Editing a minibinder against Ubiquitin-related modifier 1

The starting design is a helical minibinder of 72 residues that rests its third and fourth helices against Ubiquitin-related modifier 1. Every structure and binding effect described here is a computational prediction, not a laboratory measurement.

Target sequence: MSDAAKGAAGPTIPITIEFTGGLELLFGNERKHKVSLPASMEDGNPTNIAYLLPYLVDNLMQDQRKEMFIMEDNVRPGILVLINDADWELEGEEKYELQAGDNIVFVSTLHGG

Starting design: VSERDRDKELTPEDERAIEALIRKYVPQPDPLEAIIAFTLEARELRREIGGSGYRQVQAEFLARMRAKRAAQ

Predicted structure:
């Protein structure tokens, strides 16, 4: 109740996003971003990383070259995703359901993965 | 499960490689760059230790990093 000042109707989840390895250049040279996402998507499913990816492009990206971050509805090959320091491959990749307080890191690497 | 993520039995050589990798990155103060570098090398090791081995090395690394942070 005390946090109603965010202006969002319904439950939200606070997430920290971090870009590095050069990706921060696409996002205004800002490494850390704090966002509040709906806990559920419009279809009623829990909010996941697949929802997060277009959100980042539409709301945070400052560069016009979206393909440097997303290709075919997923991260570009060569981007490593960490969920609370763990490789997202162990957490379900884009299907990982976001939790309040999660820290999601995107880092561009020289080696495609 | 992809071909890269097949389970296999760990050999003594695999166990030594896992330990060496963890020891390479744990001593540092817990910076993001060390976690990134560890993860990239651990992904390369996945071909040799399989999917269960990869899950094990990630879990052991993070547990040791957490334990080291708690001891400081």
């Amino acid at each position: 109740m005390s946090d109603a000042a965010k202006g969002a109707a319904g439950p939200t989840i606070p997430i920290t996003i971090e870009f590095t390895g050069g990706l921060e250049l696409l996002f205004g040279n800002e490494r850390k971003h704090k966002v509040s996402l709906p806990a559920s998507m419009e279809d009623g499913n829990p909010t996941n990383i697949a929802y997060l990816l277009p959100y980042l492009v539409d709301n945070l990206m400052q560069d016009q070259r979206k393909e440097m971050f997303i290709m075919e509805d997923n991260v570009r090959p060569g981007i490593l995703v960490l969920i609370n320091d763990a490789d997202w491959e162990l957490e379900g990749e884009e299907k990982y359901e976001l939790q309040a307080g999660d820290n999601i890191v995107f880092v561009s690497t020289l080696h495609g993965g | 499960v992809s071909e890269r993520d097949r389970d296999k039995e760990l050999t003594p050589e695999d166990e030594r490689a896992i330990e060496a990798l963890i020891r390479k990155y744990v001593p540092q103060p817990d910076p993001l760059e060390a976690i990134i570098a560890f993860t990239l090398e651990a992904r390369e090791l996945r071909r040799e230790i399989g999917g269960s081995g990869y899950r094990q090395v990630q879990a052991e690394f993070l547990a040791r990093m957490r334990a080291k942070r708690a001891a400081q």

The binder's third helix lays L32, I36, T39 and L40 across a largely hydrophobic patch made of the target's L80, V105, V107 and T109. Beside it runs an acidic stretch of the target, with D85 and D87 in a loop and E89 in a helix, which the binder meets with I35, R43 and R46. The binder's fourth helix adds Y54, R55 and Q58 around target L90, and L62 against the loop.

The first design is L32Y/R55L. Binder L32 touches target V105, and R55 rests on target L90. Against the running best, the pair likely loses on binding. Both new residues keep those contacts, with Y32 also reaching target E18 and L55 reaching target E89. Removing a positive charge near an acidic surface may be the cost, though this design alone cannot separate the edits.

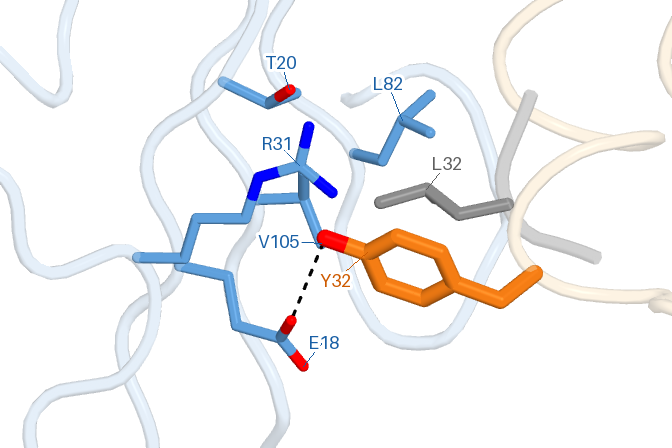
L32Y near target E18 and V105, with the old side chain in gray, the new one in orange and target residues in blue. Here and below, any dashes link polar atoms that lie close in one sampled model; the text counts only contacts that most of the models share.

R43Q replaces an arginine that forms salt bridges with target D87 and E89. Predicted binding deteriorates versus the running best. Glutamine hydrogen bonds to D87 but lets go of E89, suggesting that a neutral amide cannot stand in for a charge between these carboxylates.

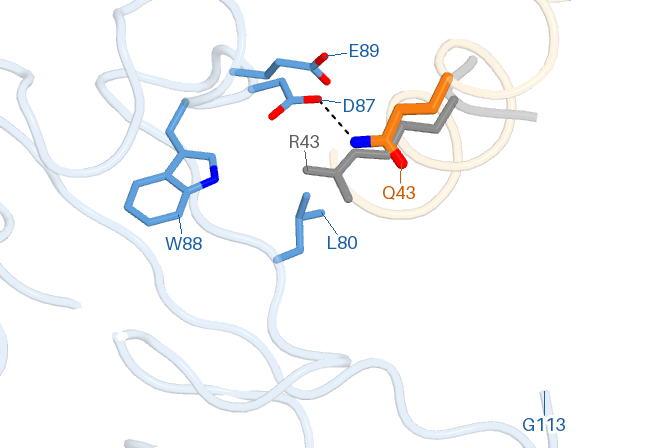
R43Q beside target D87, W88 and E89.

I35L/E44Q edits the third helix, where I35 leans on target D85 and E44 makes no lasting contact. The short version: likely worse binding. L35 keeps D85 and adds target L82, while Q44 stays out of the interface. These contacts do not explain the loss.

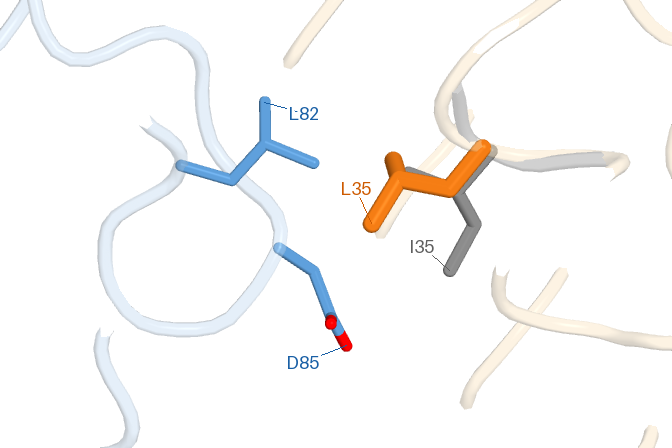
I35L beside target L82 and D85.

R46I puts a branched hydrocarbon in place of an arginine that pairs with target E89. The variant probably binds far less strongly. Isoleucine finds no stable partner, and a new hydrogen bond from binder R55 to the backbone of target L90 does not make up for it. The missing salt bridge is the likely cause.

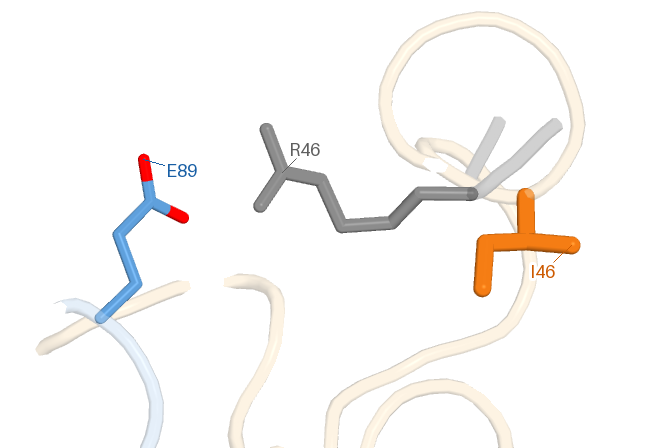
R46I beside target E89.

Next comes L32Y alone, changing the leucine that sits on target V105. In the modelling, it appears to be neutral. Tyrosine keeps V105 and hydrogen bonds to target E18, and binder T39 picks up target L82, without any clear benefit. This points to R55L as the likely problem in the earlier pair. The starting design remains the running best.

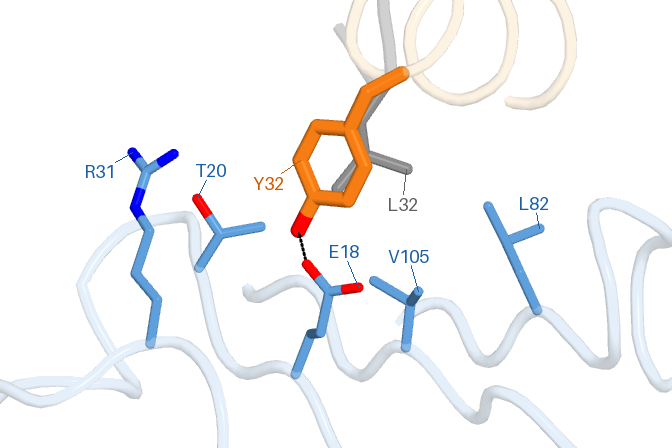
L32Y among target E18, T20 and V105.

Q58Y places an aromatic ring on the fourth helix, where glutamine touches target L90. Against the running best, it likely ties on binding. Tyrosine spreads over target A86, D87 and L90 and hydrogen bonds to the D87 backbone, while binder R55 bonds to the L90 backbone. There seems to be room for a ring but little reward, and the edit is not kept.

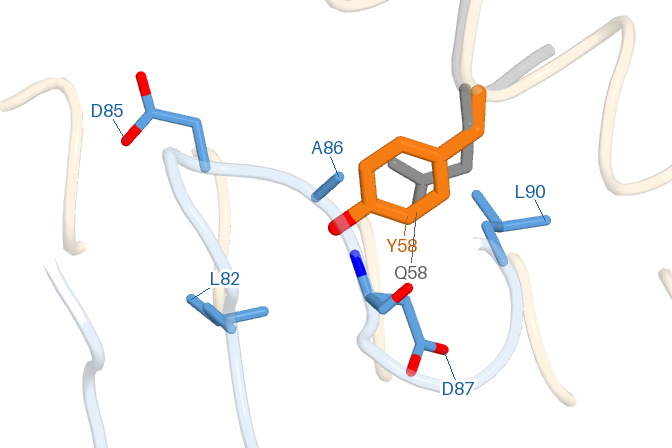
Q58Y near target A86, D87 and L90.

T39R swaps a small threonine, tucked against target L80 and D87, for a long charged side chain. Predicted binding deteriorates sharply versus the running best. The variant has no reliable modelled placement, so its contacts cannot be read. A plausible explanation is that arginine is too large for this central spot, even with an acid nearby.

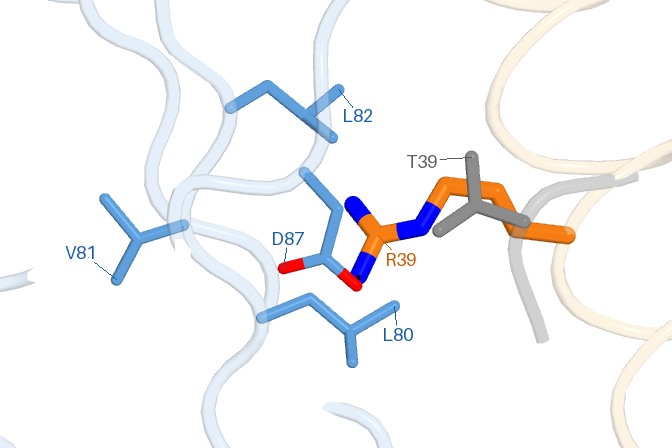
T39R with target L80, L82 and D87.

Q58R changes the glutamine next to target L90 to arginine. The short version: likely much worse binding. R58 still touches L90 and adds target A86, so the contacts offer no clear reason. It forms no salt bridge, despite the acidic neighborhood.

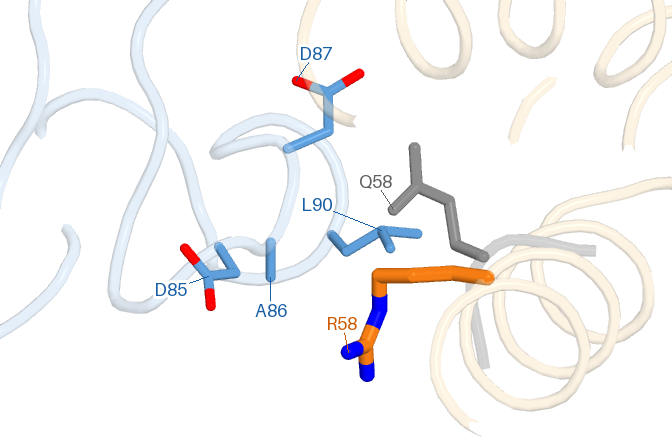
Q58R near target A86 and L90.

R43K/Y54S edits two partners of target D87. R43 bridges it and target E89, while Y54 hydrogen bonds to it and lies against target L90. This variant probably binds far less strongly. Lysine preserves the salt bridges and touches target L80, and binder R46 gains a bridge to D87, but serine only grazes L90. Losing the tyrosine's ring and hydrogen bond is the likelier cause, although neither edit is tested alone.

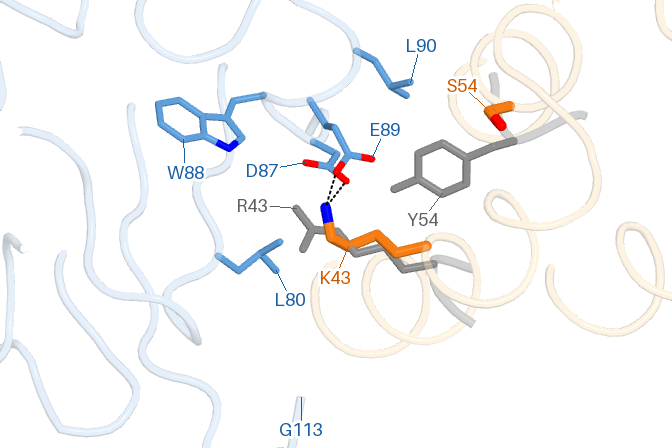
R43K and Y54S around target D87, E89 and L90.

R46F/L62I replaces the arginine paired with target E89 and the leucine resting on target D85 and A86. Per the predictions, it appears to compromise binding severely. The model cannot place this variant with confidence. Phenylalanine cannot form a salt bridge, which fits the R46I result, but L62I may contribute too.

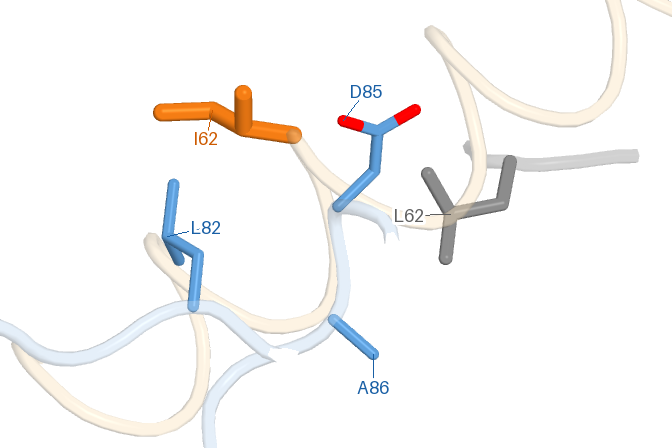
L62I near target D85 and A86, with the variant laid onto the earlier design's pose.

R43Y puts a tyrosine where arginine bridges target D87 and E89. Against the running best, it likely loses on binding. Y43 holds no lasting contact, and binder T39 slips off D87. Binder R55 and R69 gain salt bridges to target E89 and D85, respectively, but these apparently cannot replace a charge at position 43.

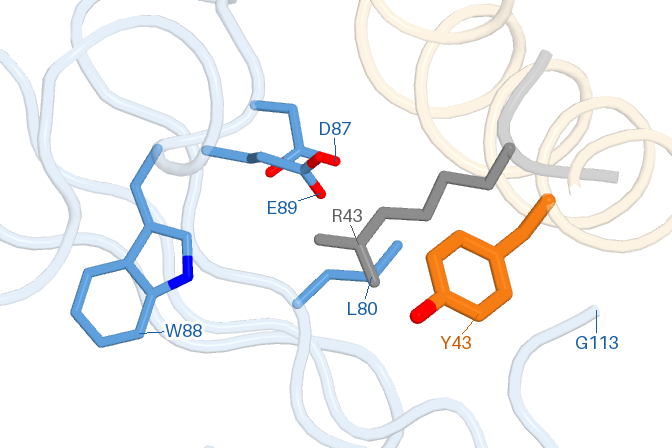
R43Y beside target D87, W88 and E89.

P27S changes a proline in the binder's second helix that has no regular contact with the target. Predicted binding improves, and this design becomes the running best. Serine also stays clear of the target. Binder R55 gains a hydrogen bond to the backbone of target L90, but that bond also appears with R46I and Q58Y, so it is a weak explanation. Replacing a rigid proline may let the binder settle differently.

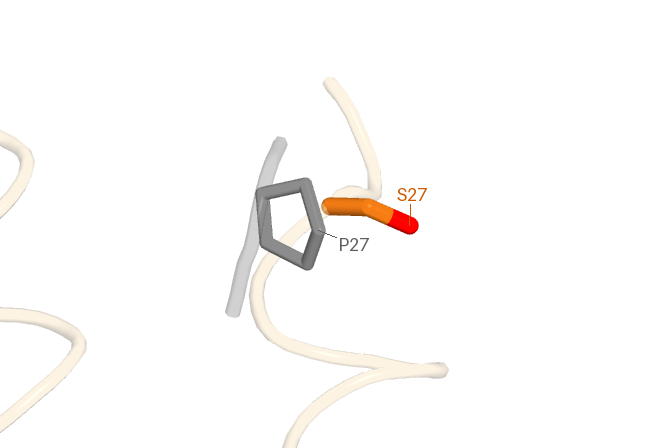
P27S, with no target residue close enough to be drawn.

With S27 carried forward, D5E/A71R edits residues near the binder's two ends, neither of which engages the target. The short version: likely no change in binding. The new side chains do not engage it either, which probably accounts for the tie, and they are not kept.

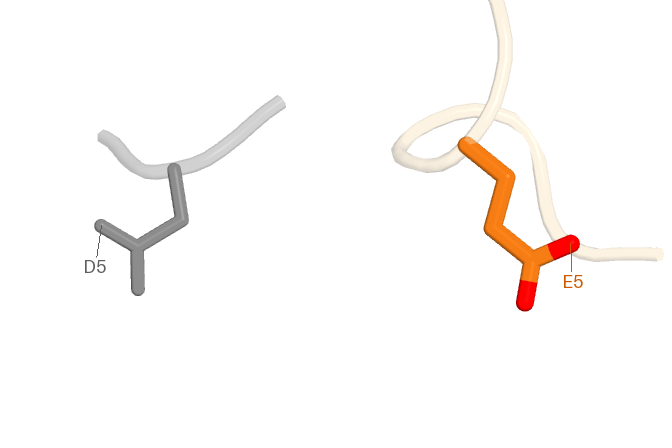
D5E, with the old binder laid onto the new pose and no target residue close enough to be drawn.

I35E puts a glutamate where isoleucine leans on target D85. The variant probably binds much less strongly. E35 still lies against D85, bringing negative charges together, and their repulsion is the likely reason.

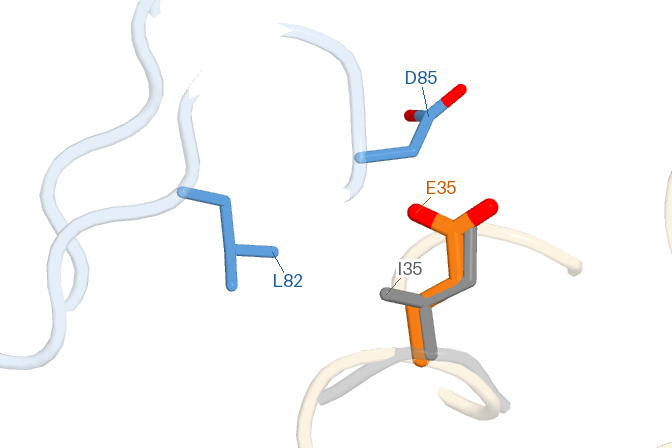
I35E beside target L82 and D85.

Q58R/L62Y edits the fourth helix, where Q58 touches target L90 and L62 covers target D85 and A86. In the modelling, it appears to compromise binding badly. No dependable placement emerges for this variant. Q58R alone already gives a large predicted loss, so little can be concluded about L62Y.

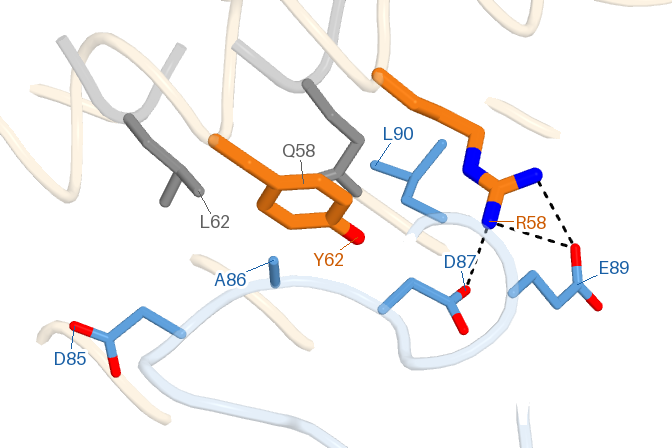
Q58R and L62Y near target D85, A86 and L90.

Q58H tries histidine in place of the glutamine beside target L90. Against the running best, it likely ties on binding. H58 touches target A86 and L90, and binder R46 settles against target E89. Like tyrosine, this ring seems tolerated without adding much, so Q58 stays.

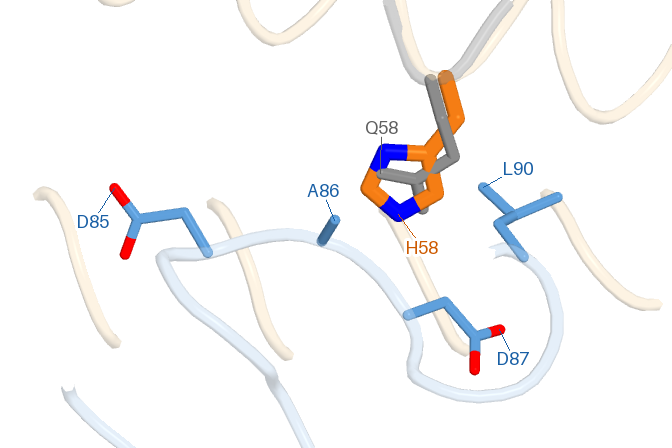
Q58H near target A86 and L90.

I18M/I35K changes a second-helix isoleucine outside the interface, along with the isoleucine on target D85. Predicted binding improves over the running best, and both edits are carried forward. K35 still lies against D85 and now forms a salt bridge with it, while M18 makes no lasting contact. The charge pair is an appealing explanation because it mirrors I35E, but a contribution from I18M cannot be excluded.

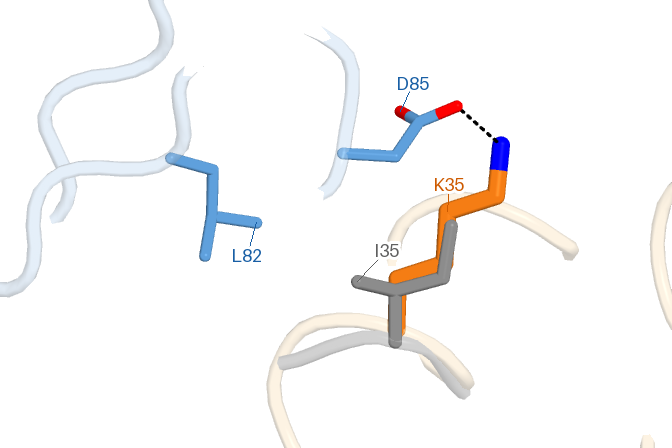
I35K beside target L82 and D85.

K35R exchanges that lysine, paired with target D85, for another positive residue. The short version: likely worse binding. Arginine still touches D85 but hydrogen bonds to its backbone instead of forming the salt bridge. Binder L40, Y54 and L62 also lose their packing against target L80, D87 and D85, respectively. The bulkier head group may nudge the interface out of place.

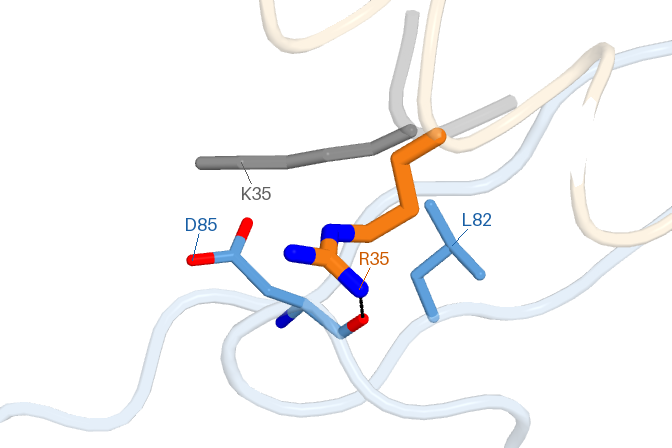
K35R beside target L82 and D85.

T39Y/R55W introduces two aromatic residues. In the running best, T39 nestles against target L80, L82 and D87, and R55 rests on target L90. The variant probably binds far less strongly. Y39 extends to target D85 and A86 and hydrogen bonds to the D85 backbone, while W55 keeps L90. However, binder L40 loses target L80, and R43 loses its salt bridge to target E89. Crowding at position 39 would fit T39R, and lost charge at 55 would fit R55L, so either edit could be responsible.

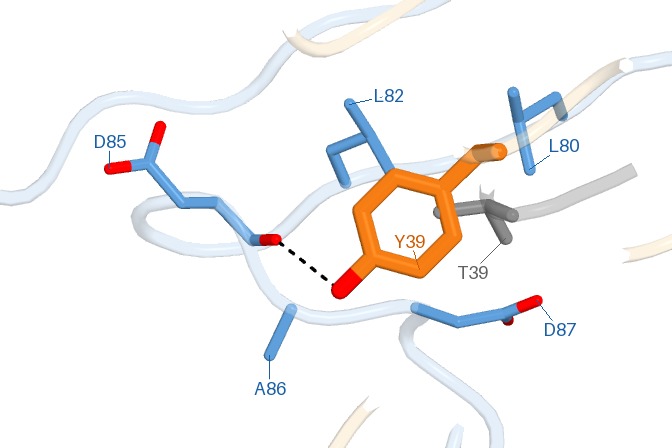
T39Y among target L80, L82, D85 and D87.

The best design overall is I18M/P27S/I35K. It is predicted to bind far better than the starting design, and its interface is modelled with confidence.

Final design: VSERDRDKELTPEDERAMEALIRKYVSQPDPLEAKIAFTLEARELRREIGGSGYRQVQAEFLARMRAKRAAQ

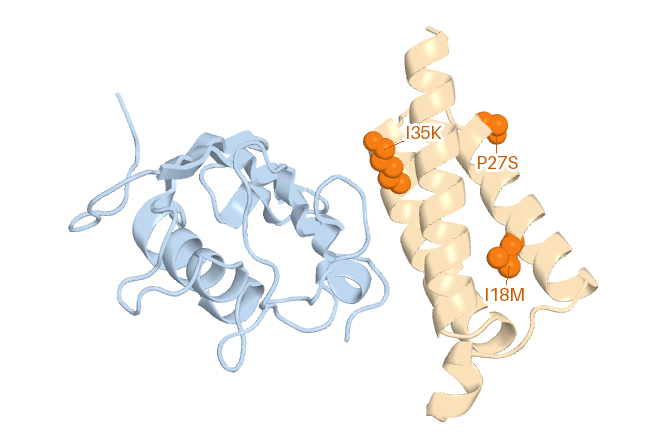
The final complex, with the target in pale blue, the binder in pale orange and side chains that differ from the start as orange spheres.

Against this target, the predictions favor positive charges placed precisely along the acidic stretch: lysine at binder position 35 for target D85, arginine at 43 for target D87 and E89, and arginine at 46 for E89. They also favor keeping binder Y54 against target D87 and L90, with R55 alongside, though that evidence comes from paired edits. Binder L32, I36 and L40 cover the hydrophobic patch with a small threonine at 39, and L62 rests on the loop; I36 and L40 are never varied. Away from the interface, serine is favored over proline at binder position 27.

The predictions disfavor glutamate or arginine at binder position 35, uncharged replacements at 43 or 46, arginine at 58 and, probably, bulky residues at 39. Tyrosine at 32 and tyrosine or histidine at 58 are tolerated, but their extra contacts bring no predicted gain. What fares best is a side chain that matches its target partner in charge and size while leaving the neighboring contacts intact.